# Side-chain swaps in a nanobody against a TOBE domain-containing protein

The target is a TOBE domain-containing protein from Hyphomicrobiales, or possibly one domain of it: MGEANFLPAKVSRTAGDEAEVETALGRAVLPAAAFVSGSPVDGQAVTLCIRPEHFRSAQADEPTVSLGRGRITGSAFFGTHHRCHVAADGMVLTAHLPQTETPDVGAELDLRLTADSIVVLQDGAGV

The starting nanobody, numbered sequentially along its chain: QVQLQESGGGLVQPGGSLRLSCAASGTDSFFHYAGWYRQAPGKERELVASIDIYGRTLYAESVEGRFTISRDNVKNTLYLQMNSLKPEDTAMYYCRDGIRKSWGQGTQVTVSS

In silico complex, binder last:
């Protein structure tokens, strides 16, 4: 589905209402509620599901998670937003940037979003 | 659940300094993604400074070079050191935790000549 990014990750620590995950792009701490199938499990391989429209600027009006930096490899304007392809550590992500931005191919992009916009998919749904 | 309490505001003359603190209770963890925000009467709340899991900081252009965000993981406390204060810095200052989405009640900073 072209409306979501799927990033492999591993749960590296669980603590109370939060869990730390490791991805190829870096570490993130997420609310436990982001785990949609059950509680976080230390050591578990998981997938981060990130929608392109949830990427935010560093100037957002709430704190953001940086997953790392990528380079814009393609961009198309869709009237309400720019749909960008971003290369990062051997992956290609799709990000929507506001129509007021001017994304340049080759430019570096800080991949930011709010922690609660990330959904964690656990393997073996139902197990 | 997580409760945030700002402190350290007050009345100060232009050019003065204040240090704001934000204590978090109801959690054993430290601030992972956090920021200071401010709201002047009749204006929207705006970012002042933020800090991420790696300790990287961002500042509003209007405060860069004058304000410093930091955190103390032992005390579970977020700080804002404000130097060279200007009347334009007058506002209610809030801290926010990016995991729990909590706001505190704020601490007033008033800079008057």
């Amino acid at each position: 589905m072209g409306e979501a990014n799927f990033l492999p990750a591993k749960v590296s620590r669980t603590a109370g209402d939060e869990a730390e995950v490791e991805t190829a792009l870096g570490r993130a701490v997420l609310p436990a509620a982001a785990f949609v199938s059950g509680s976080p499990v230390d050591g578990q391989a998981v997938t981060l599901c990130i929608r392109p429209e949830h990427f935010r600027s560093a100037q957002a009006d709430e704190p953001t998670v940086s997953l790392g930096r990528g380079r814009i490899t393609g961009s198309a304007f869709f009237g309400t937003h720019h749909r960008c392809h971003v290369a990062a550590d051997g992956m290609v992500l799709t990000a929507h940037l506001p129509q007021t931005e001017t994304p340049d191919v080759g430019a570096e992009l800080d991949l930011r979003l709010t922690a609660d916009s990330i959904v964690v998919l656990q393997d073996g749904a139902g197990v | 659940q997580v409760q945030l309490q700002e402190s350290g505001g007050g009345l100060v003359q232009p050019g003065g300094s204040l240090r704001l603190s934000c204590a978090a209770s109801g959690t054993d963890s430290f601030f992972h993604y956090a920021g200071w925000y401010r709201q002047a009467p009749g204006k929207e709340r705006e970012l002042v400074a933020s800090i991420d899991i790696y300790g990287r900081t961002l500042y509003a252009e209007s405060v860069e070079g004058r304000f410093t965000i930091s955190r103390d993981n032992v005390k579970n406390t977020l700080y804002l050191q404000m130097n060279s204060l200007k009347p334009e810095d007058t506002a209610m200052y809030y801290c926010r935790d990016g995991i729990r989405k909590s706001w505190g009640q704020g601490t007033q900073v008033t800079v008057s000549s």

All structures here are models, and every effect on binding is a prediction drawn from them, not a measurement.

## 1. I99R

Does I99R improve or worsen predicted binding? It worsens it. In the starting design, our first baseline, the binder's CDR3 residue I99 rests against the target's V29 and P31. A charged arginine probably suits that nonpolar patch poorly, and the variant has no reliable pose.

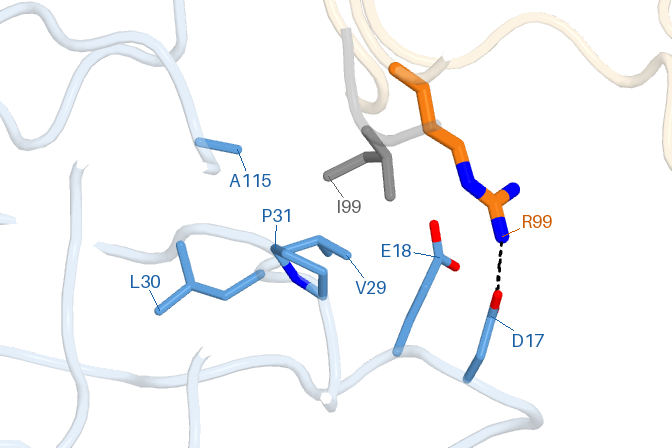
I99R near the target's V29 and P31, with the old side chain gray, the new one orange and target residues blue. These views use one predicted model apiece and draw its polar contacts as dashes; a bond that most other predictions lack is treated as absent in the text.

## 2. G98L

Which way, if any, does G98L move predicted binding? Sharply downward. This CDR3 glycine only grazes the target's P63 and A115, and with leucine the complex becomes uncertain. The loop may need glycine's small size or its backbone freedom.

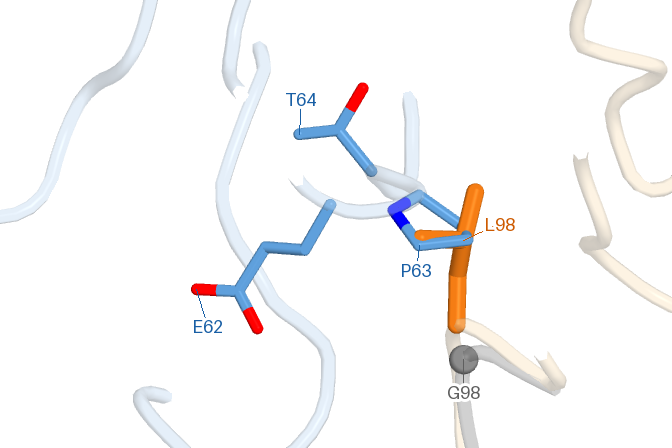
G98L laid onto the baseline's pose, beside the target's E62, P63 and T64.

## 3. R56Q

Would ordering R56Q give us a better binder? No, the prediction is a much worse one. R56, in CDR2, sits near the target's R112, so removing its positive charge might be expected to relieve repulsion. Yet the glutamine variant cannot be placed with confidence, a result this contact does not explain.

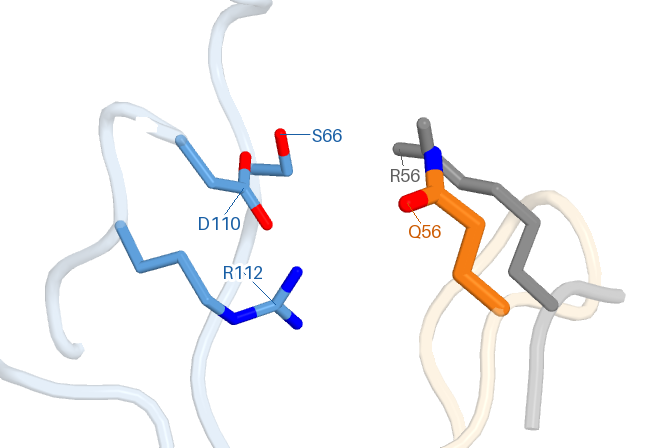
R56Q with the target's S66, D110 and R112.

## 4. Y33F

Is the target predicted to be held more firmly with Y33F? No, far less firmly. Y33, in CDR1, hydrogen-bonds to the backbone of the target's V29 and lies against V29, T64 and V65. Phenylalanine keeps the ring but yields no dependable pose, which suggests that the hydroxyl helps anchor the binder.

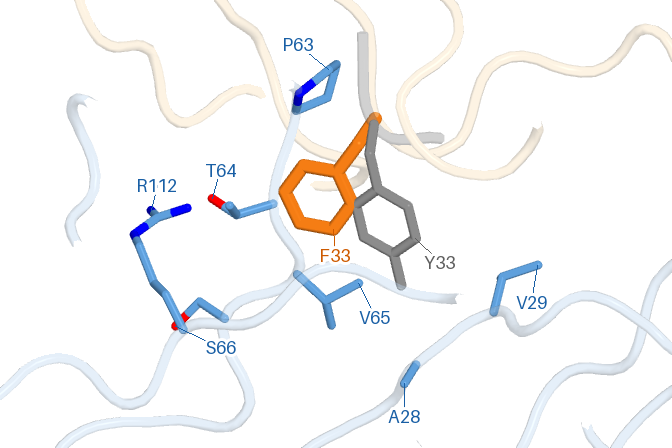
Y33F laid onto the baseline's pose, near the target's V29, T64 and V65.

## 5. Y54F

If we swap in Y54F, does the modelled grip change? Yes, it loosens greatly. Y54, in CDR2, hydrogen-bonds to the backbone of the target's R27. Phenylalanine's side chain cannot offer such a bond, which may be why its binding position is unresolved.

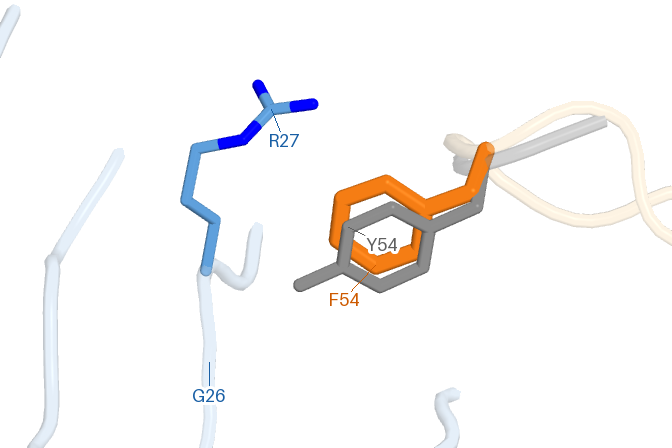
Y54F laid onto the baseline's pose, beside the target's G26 and R27.

## 6. R96K

Does R96K help or hurt predicted binding? It helps, and this variant becomes the baseline. In CDR3, R96 forms a salt bridge with the target's E62 and leans on P63. Lysine keeps only the P63 contact, and the binder's Y33 also loses touch with the target's T64. These losses do not explain the gain, but they suggest this salt bridge is dispensable.

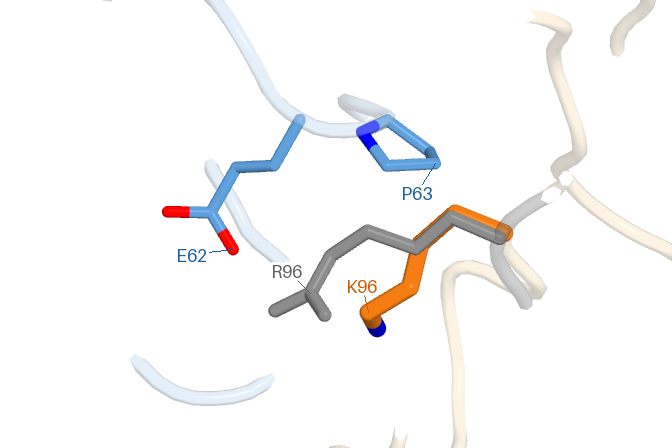
R96K with the target's E62 and P63.

## 7. R100D

In what direction does R100D shift computed binding? Steeply down. R100, in CDR3, forms salt bridges with the target's D17 and E18. Aspartate removes the positive charge that this acidic pair probably needs and supplies a negative one. No convincing complex emerges.

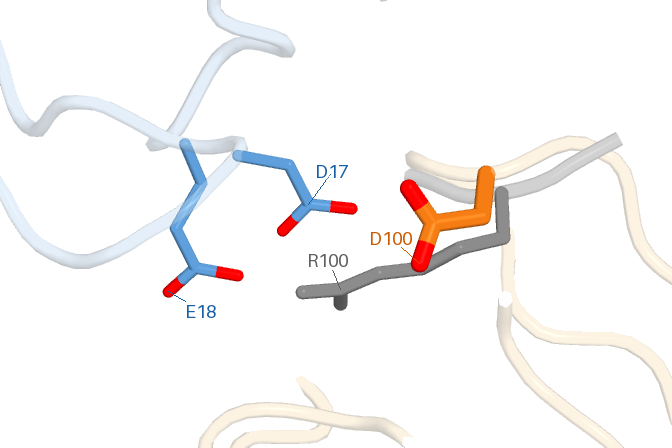
R100D laid onto the baseline's pose, by the target's D17 and E18.

## 8. Y33L

Should we expect a better binder from Y33L? No, a worse one. Leucine keeps contact with the target's V65 and reaches P63, but gives up tyrosine's hydrogen bond and packing at V29.

The rest of the interface shifts too. The binder's I53 gains contact with the target's V29, and Y54 touches and hydrogen-bonds to E20. Meanwhile, the binder's S29, H32 and L47 lose their links to the target's E18, V29 and Q59, respectively. The missing hydroxyl again seems costly, though it is unclear why leucine suffers less than phenylalanine.

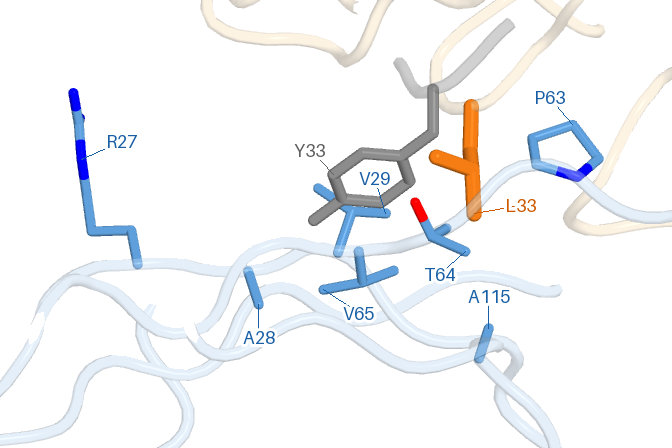
Y33L with the target's V29, P63 and V65.

## 9. K96R and R100D

Do K96R and R100D together leave the target more firmly bound in the model? No, much less firmly. These CDR3 swaps replace the lysine beside the target's P63 and the arginine paired with D17 and E18, leaving no trustworthy pose. R100D was already very damaging alone, and restoring R96 does not rescue it.

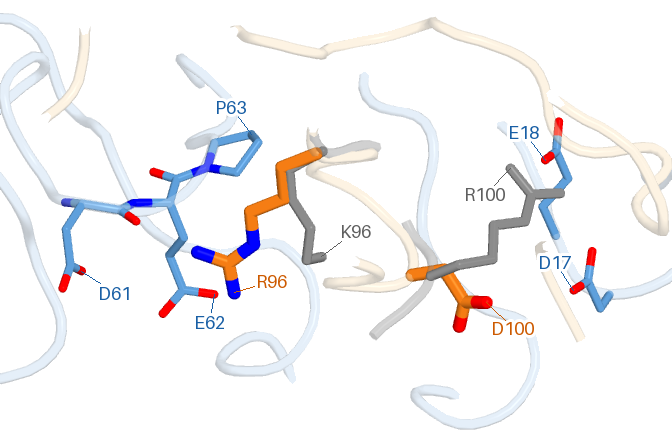
K96R and R100D laid onto the baseline's pose, with the target's D17, E18, E62 and P63.

## 10. H32V and K101N

With H32V and K101N, is the binder predicted to hold on differently? Yes, it loses much of its hold. H32, in CDR1, hydrogen-bonds to the target's E18 and touches V29, while K101, in CDR3, forms a salt bridge with the target's D116. Valine cannot make that hydrogen bond, and asparagine has no charge. The pose becomes uncertain, and either swap or both could be responsible.

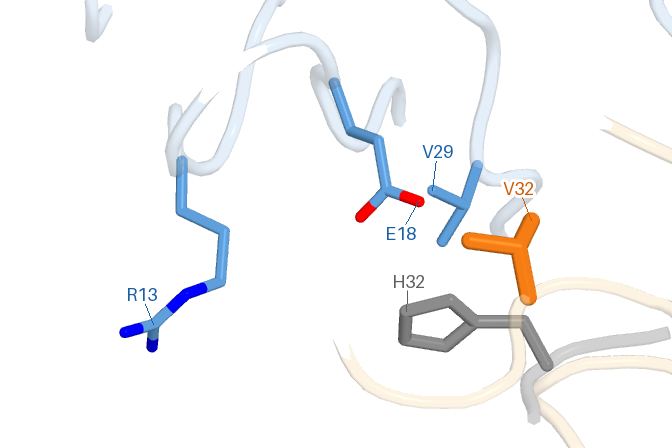
H32V with the target's R13, E18 and V29.

## 11. Y33G

Is predicted binding better or worse with Y33G? Far worse. Glycine removes the ring lying against the target's V29 and V65, along with the hydroxyl that reaches V29's backbone, and no clear pose remains. Phenylalanine, leucine and glycine all fall short, so this strand probably favors tyrosine's combination of bulk and hydrogen bonding.

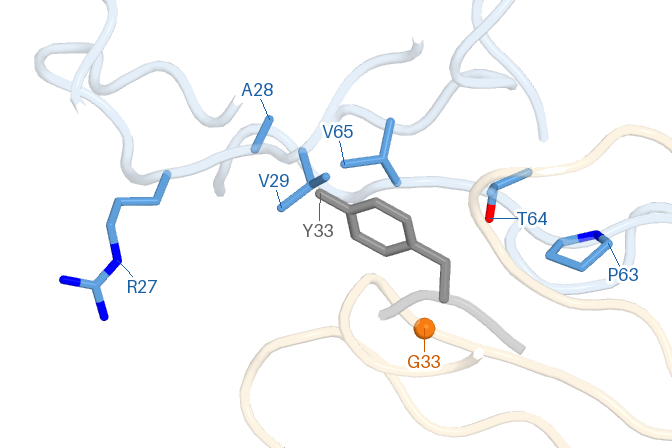
Y33G laid onto the baseline's pose, near the target's V29 and V65.

## 12. I53G and Y54W

Where do I53G and Y54W together take predicted binding? Upward, and both join K96 in the baseline. In CDR2, I53 only brushes the target's R27 and V29, and glycine makes no lasting contact. Tryptophan gives up Y54's hydrogen bond to R27 and lightly touches the target's L25 and S66.

Elsewhere, the binder's Y33 trades packing against the target's V29 for T64 and A115, and framework residue R45 gains a hydrogen bond to the backbone of the target's D61. The pair may let the binder settle differently, but neither swap can be credited alone. The bond to R27 is evidently not essential in this setting.

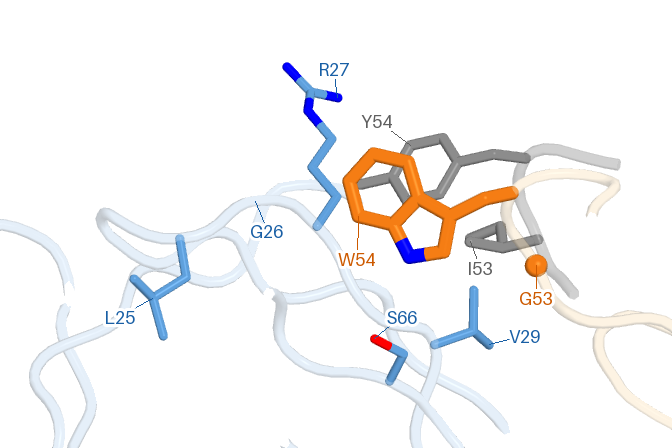
I53G and Y54W with the target's L25, R27, V29 and S66.

## 13. R100Q

Would R100Q be a better binder to order? No, it is predicted to be far worse. Glutamine is polar but cannot reproduce arginine's salt bridges with the target's D17 and E18, and its complex is poorly defined. Losing the positive charge seems harmful even without adding a negative one.

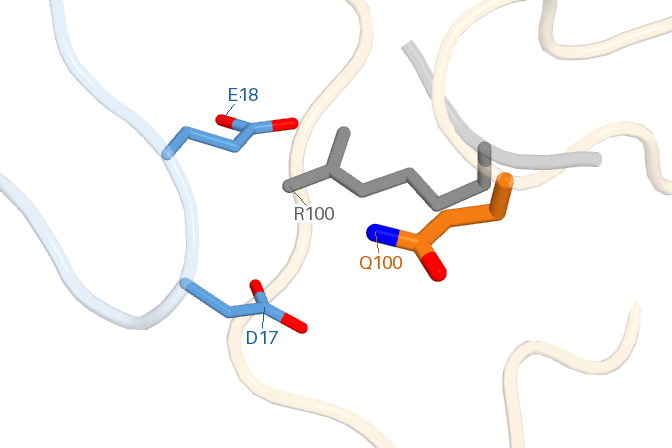
R100Q with the target's D17 and E18.

## 14. H32Y and W54D

Do H32Y and W54D make for a firmer predicted hold? No, a far weaker one. H32 hydrogen-bonds to the target's E18 and nestles against E18 and V29, where tyrosine may be too large. Aspartate replaces the broad ring skimming the target's L25 and S66 with a small charged group. With no reliable pose and simultaneous swaps, the blame cannot be divided.

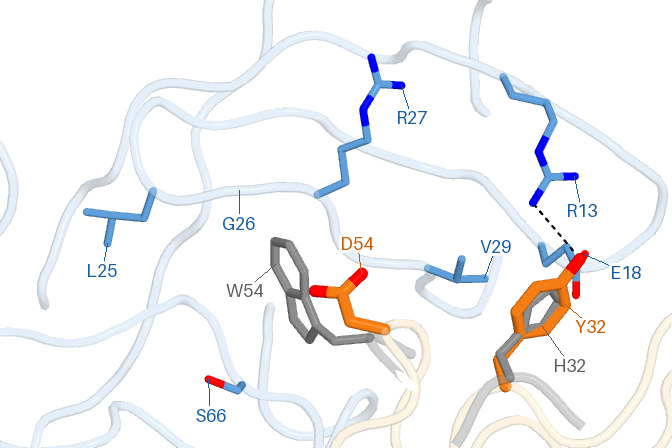
H32Y and W54D with the target's E18, L25, V29 and S66.

## 15. G98S

Does G98S alter the computed hold on the target? Yes, it weakens it greatly. Even little serine, replacing glycine's faint contact with the target's P63 and A115, leaves the binder without a settled position. Taken with leucine, this suggests that CDR3 needs either no side chain here or a backbone shape that glycine adopts most easily.

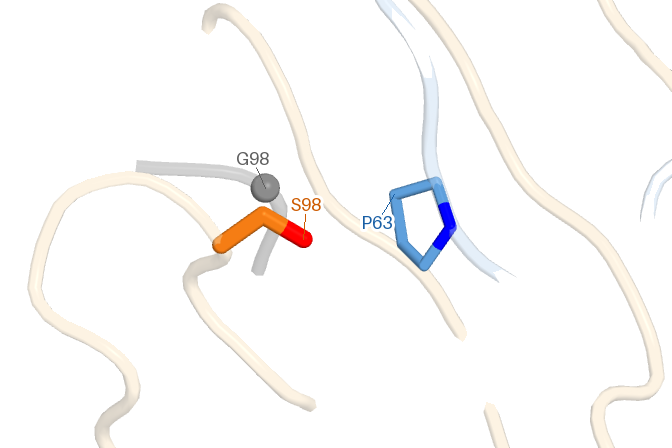
G98S beside the target's P63.

## 16. Y59F

Does Y59F improve or worsen modelled binding? Neither; it looks about neutral, and the baseline keeps tyrosine. Either residue at this CDR2 position makes only glancing contact with the target's Q59, so the hydroxyl appears to contribute little.

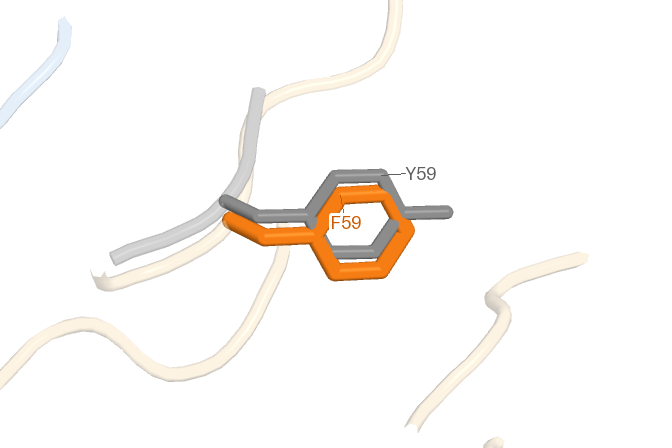
Y59F, with no target residue close enough to be drawn.

## 17. L58N

Which way does L58N move expected binding? Upward, and it is carried into the baseline. In CDR2, L58 lies against the target's A58 and Q59. Asparagine keeps the A58 contact, while the backbone of the binder's Y59 gains a hydrogen bond to the target's Q59. A smaller, polar side chain may make room for that bond to this target loop.

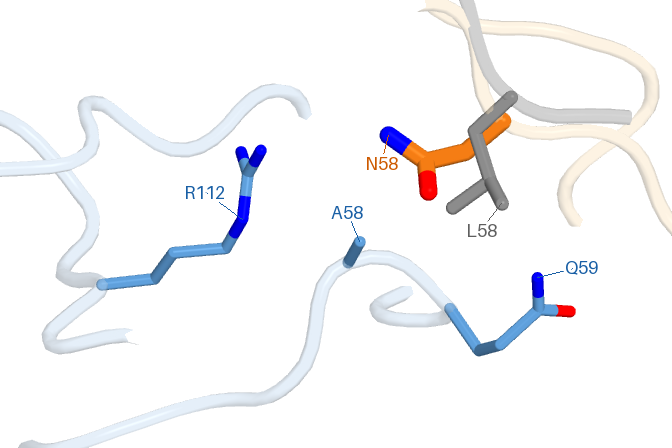
L58N with the target's A58, Q59 and R112.

## 18. R100A

Would R100A give us a better binder? No, a much worse one is predicted. Alanine cannot replace arginine's salt bridges with the target's D17 and E18, and no credible pose is found. Acidic, polar and small nonpolar replacements all do badly, pointing to a need for a long, positive side chain.

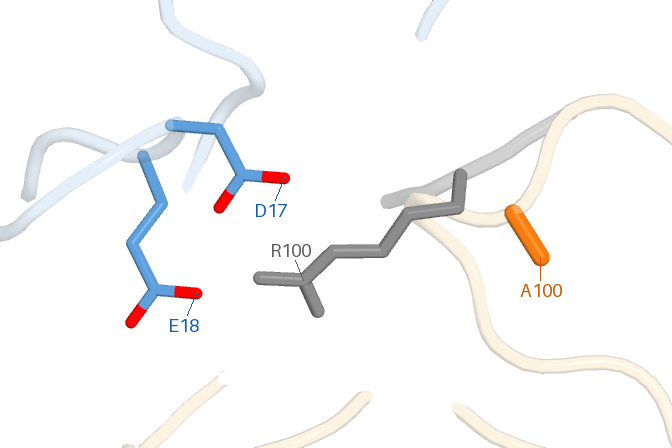
R100A laid onto the baseline's pose, by the target's D17 and E18.

## What this target wants from a binder

The best design carries I53G, Y54W, L58N and R96K. It is predicted to bind far better than the starting nanobody, and its interface is modelled with confidence.

Its sequence: QVQLQESGGGLVQPGGSLRLSCAASGTDSFFHYAGWYRQAPGKERELVASIDGWGRTNYAESVEGRFTISRDNVKNTLYLQMNSLKPEDTAMYYCKDGIRKSWGQGTQVTVSS

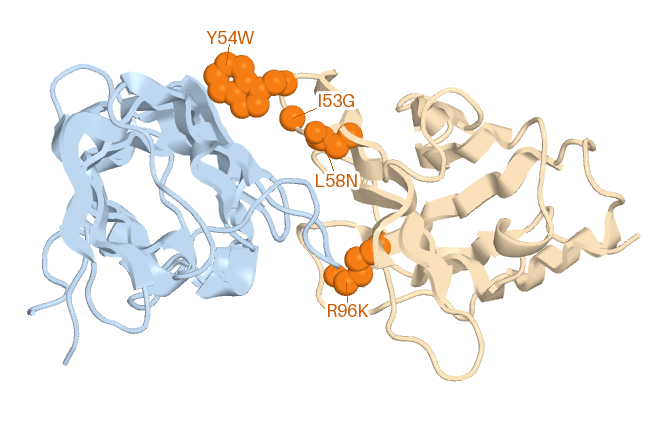
The whole final complex, with the target pale blue, the binder pale orange and the side chains that differ from the start as orange spheres.

The predictions favor a binder that meets the target's acidic D17 and E18 with R100 and hydrogen-bonds to the V29 backbone with Y33, whose ring lies along P63 to V65. They favor nonpolar I99 against the target's V29 to P31, with glycine at binder position 98. H32 keeps its bond to the target's E18, though it was never changed alone.

In CDR2, they favor G53 with W54, whose large ring hydrogen-bonds to the target's S66 backbone in the final model. R56 is worth keeping despite the target's nearby R69 and R112: in that model it bonds to S66 and forms a salt bridge with D110, while the binder's D52 pairs with R112.

Along the target's loop from A58 to P63, the predictions prefer small, polar N58 to leucine, and K96 to arginine. The binder's Y59 backbone and its untested framework residues Y37, R45, L47 and W103 also meet this loop.

The predictions argue against removing the positive charge at binder positions 56 or 100, putting arginine at 99, adding a side chain at 98, replacing Y33, or simply stripping the hydroxyl from a tyrosine at 54.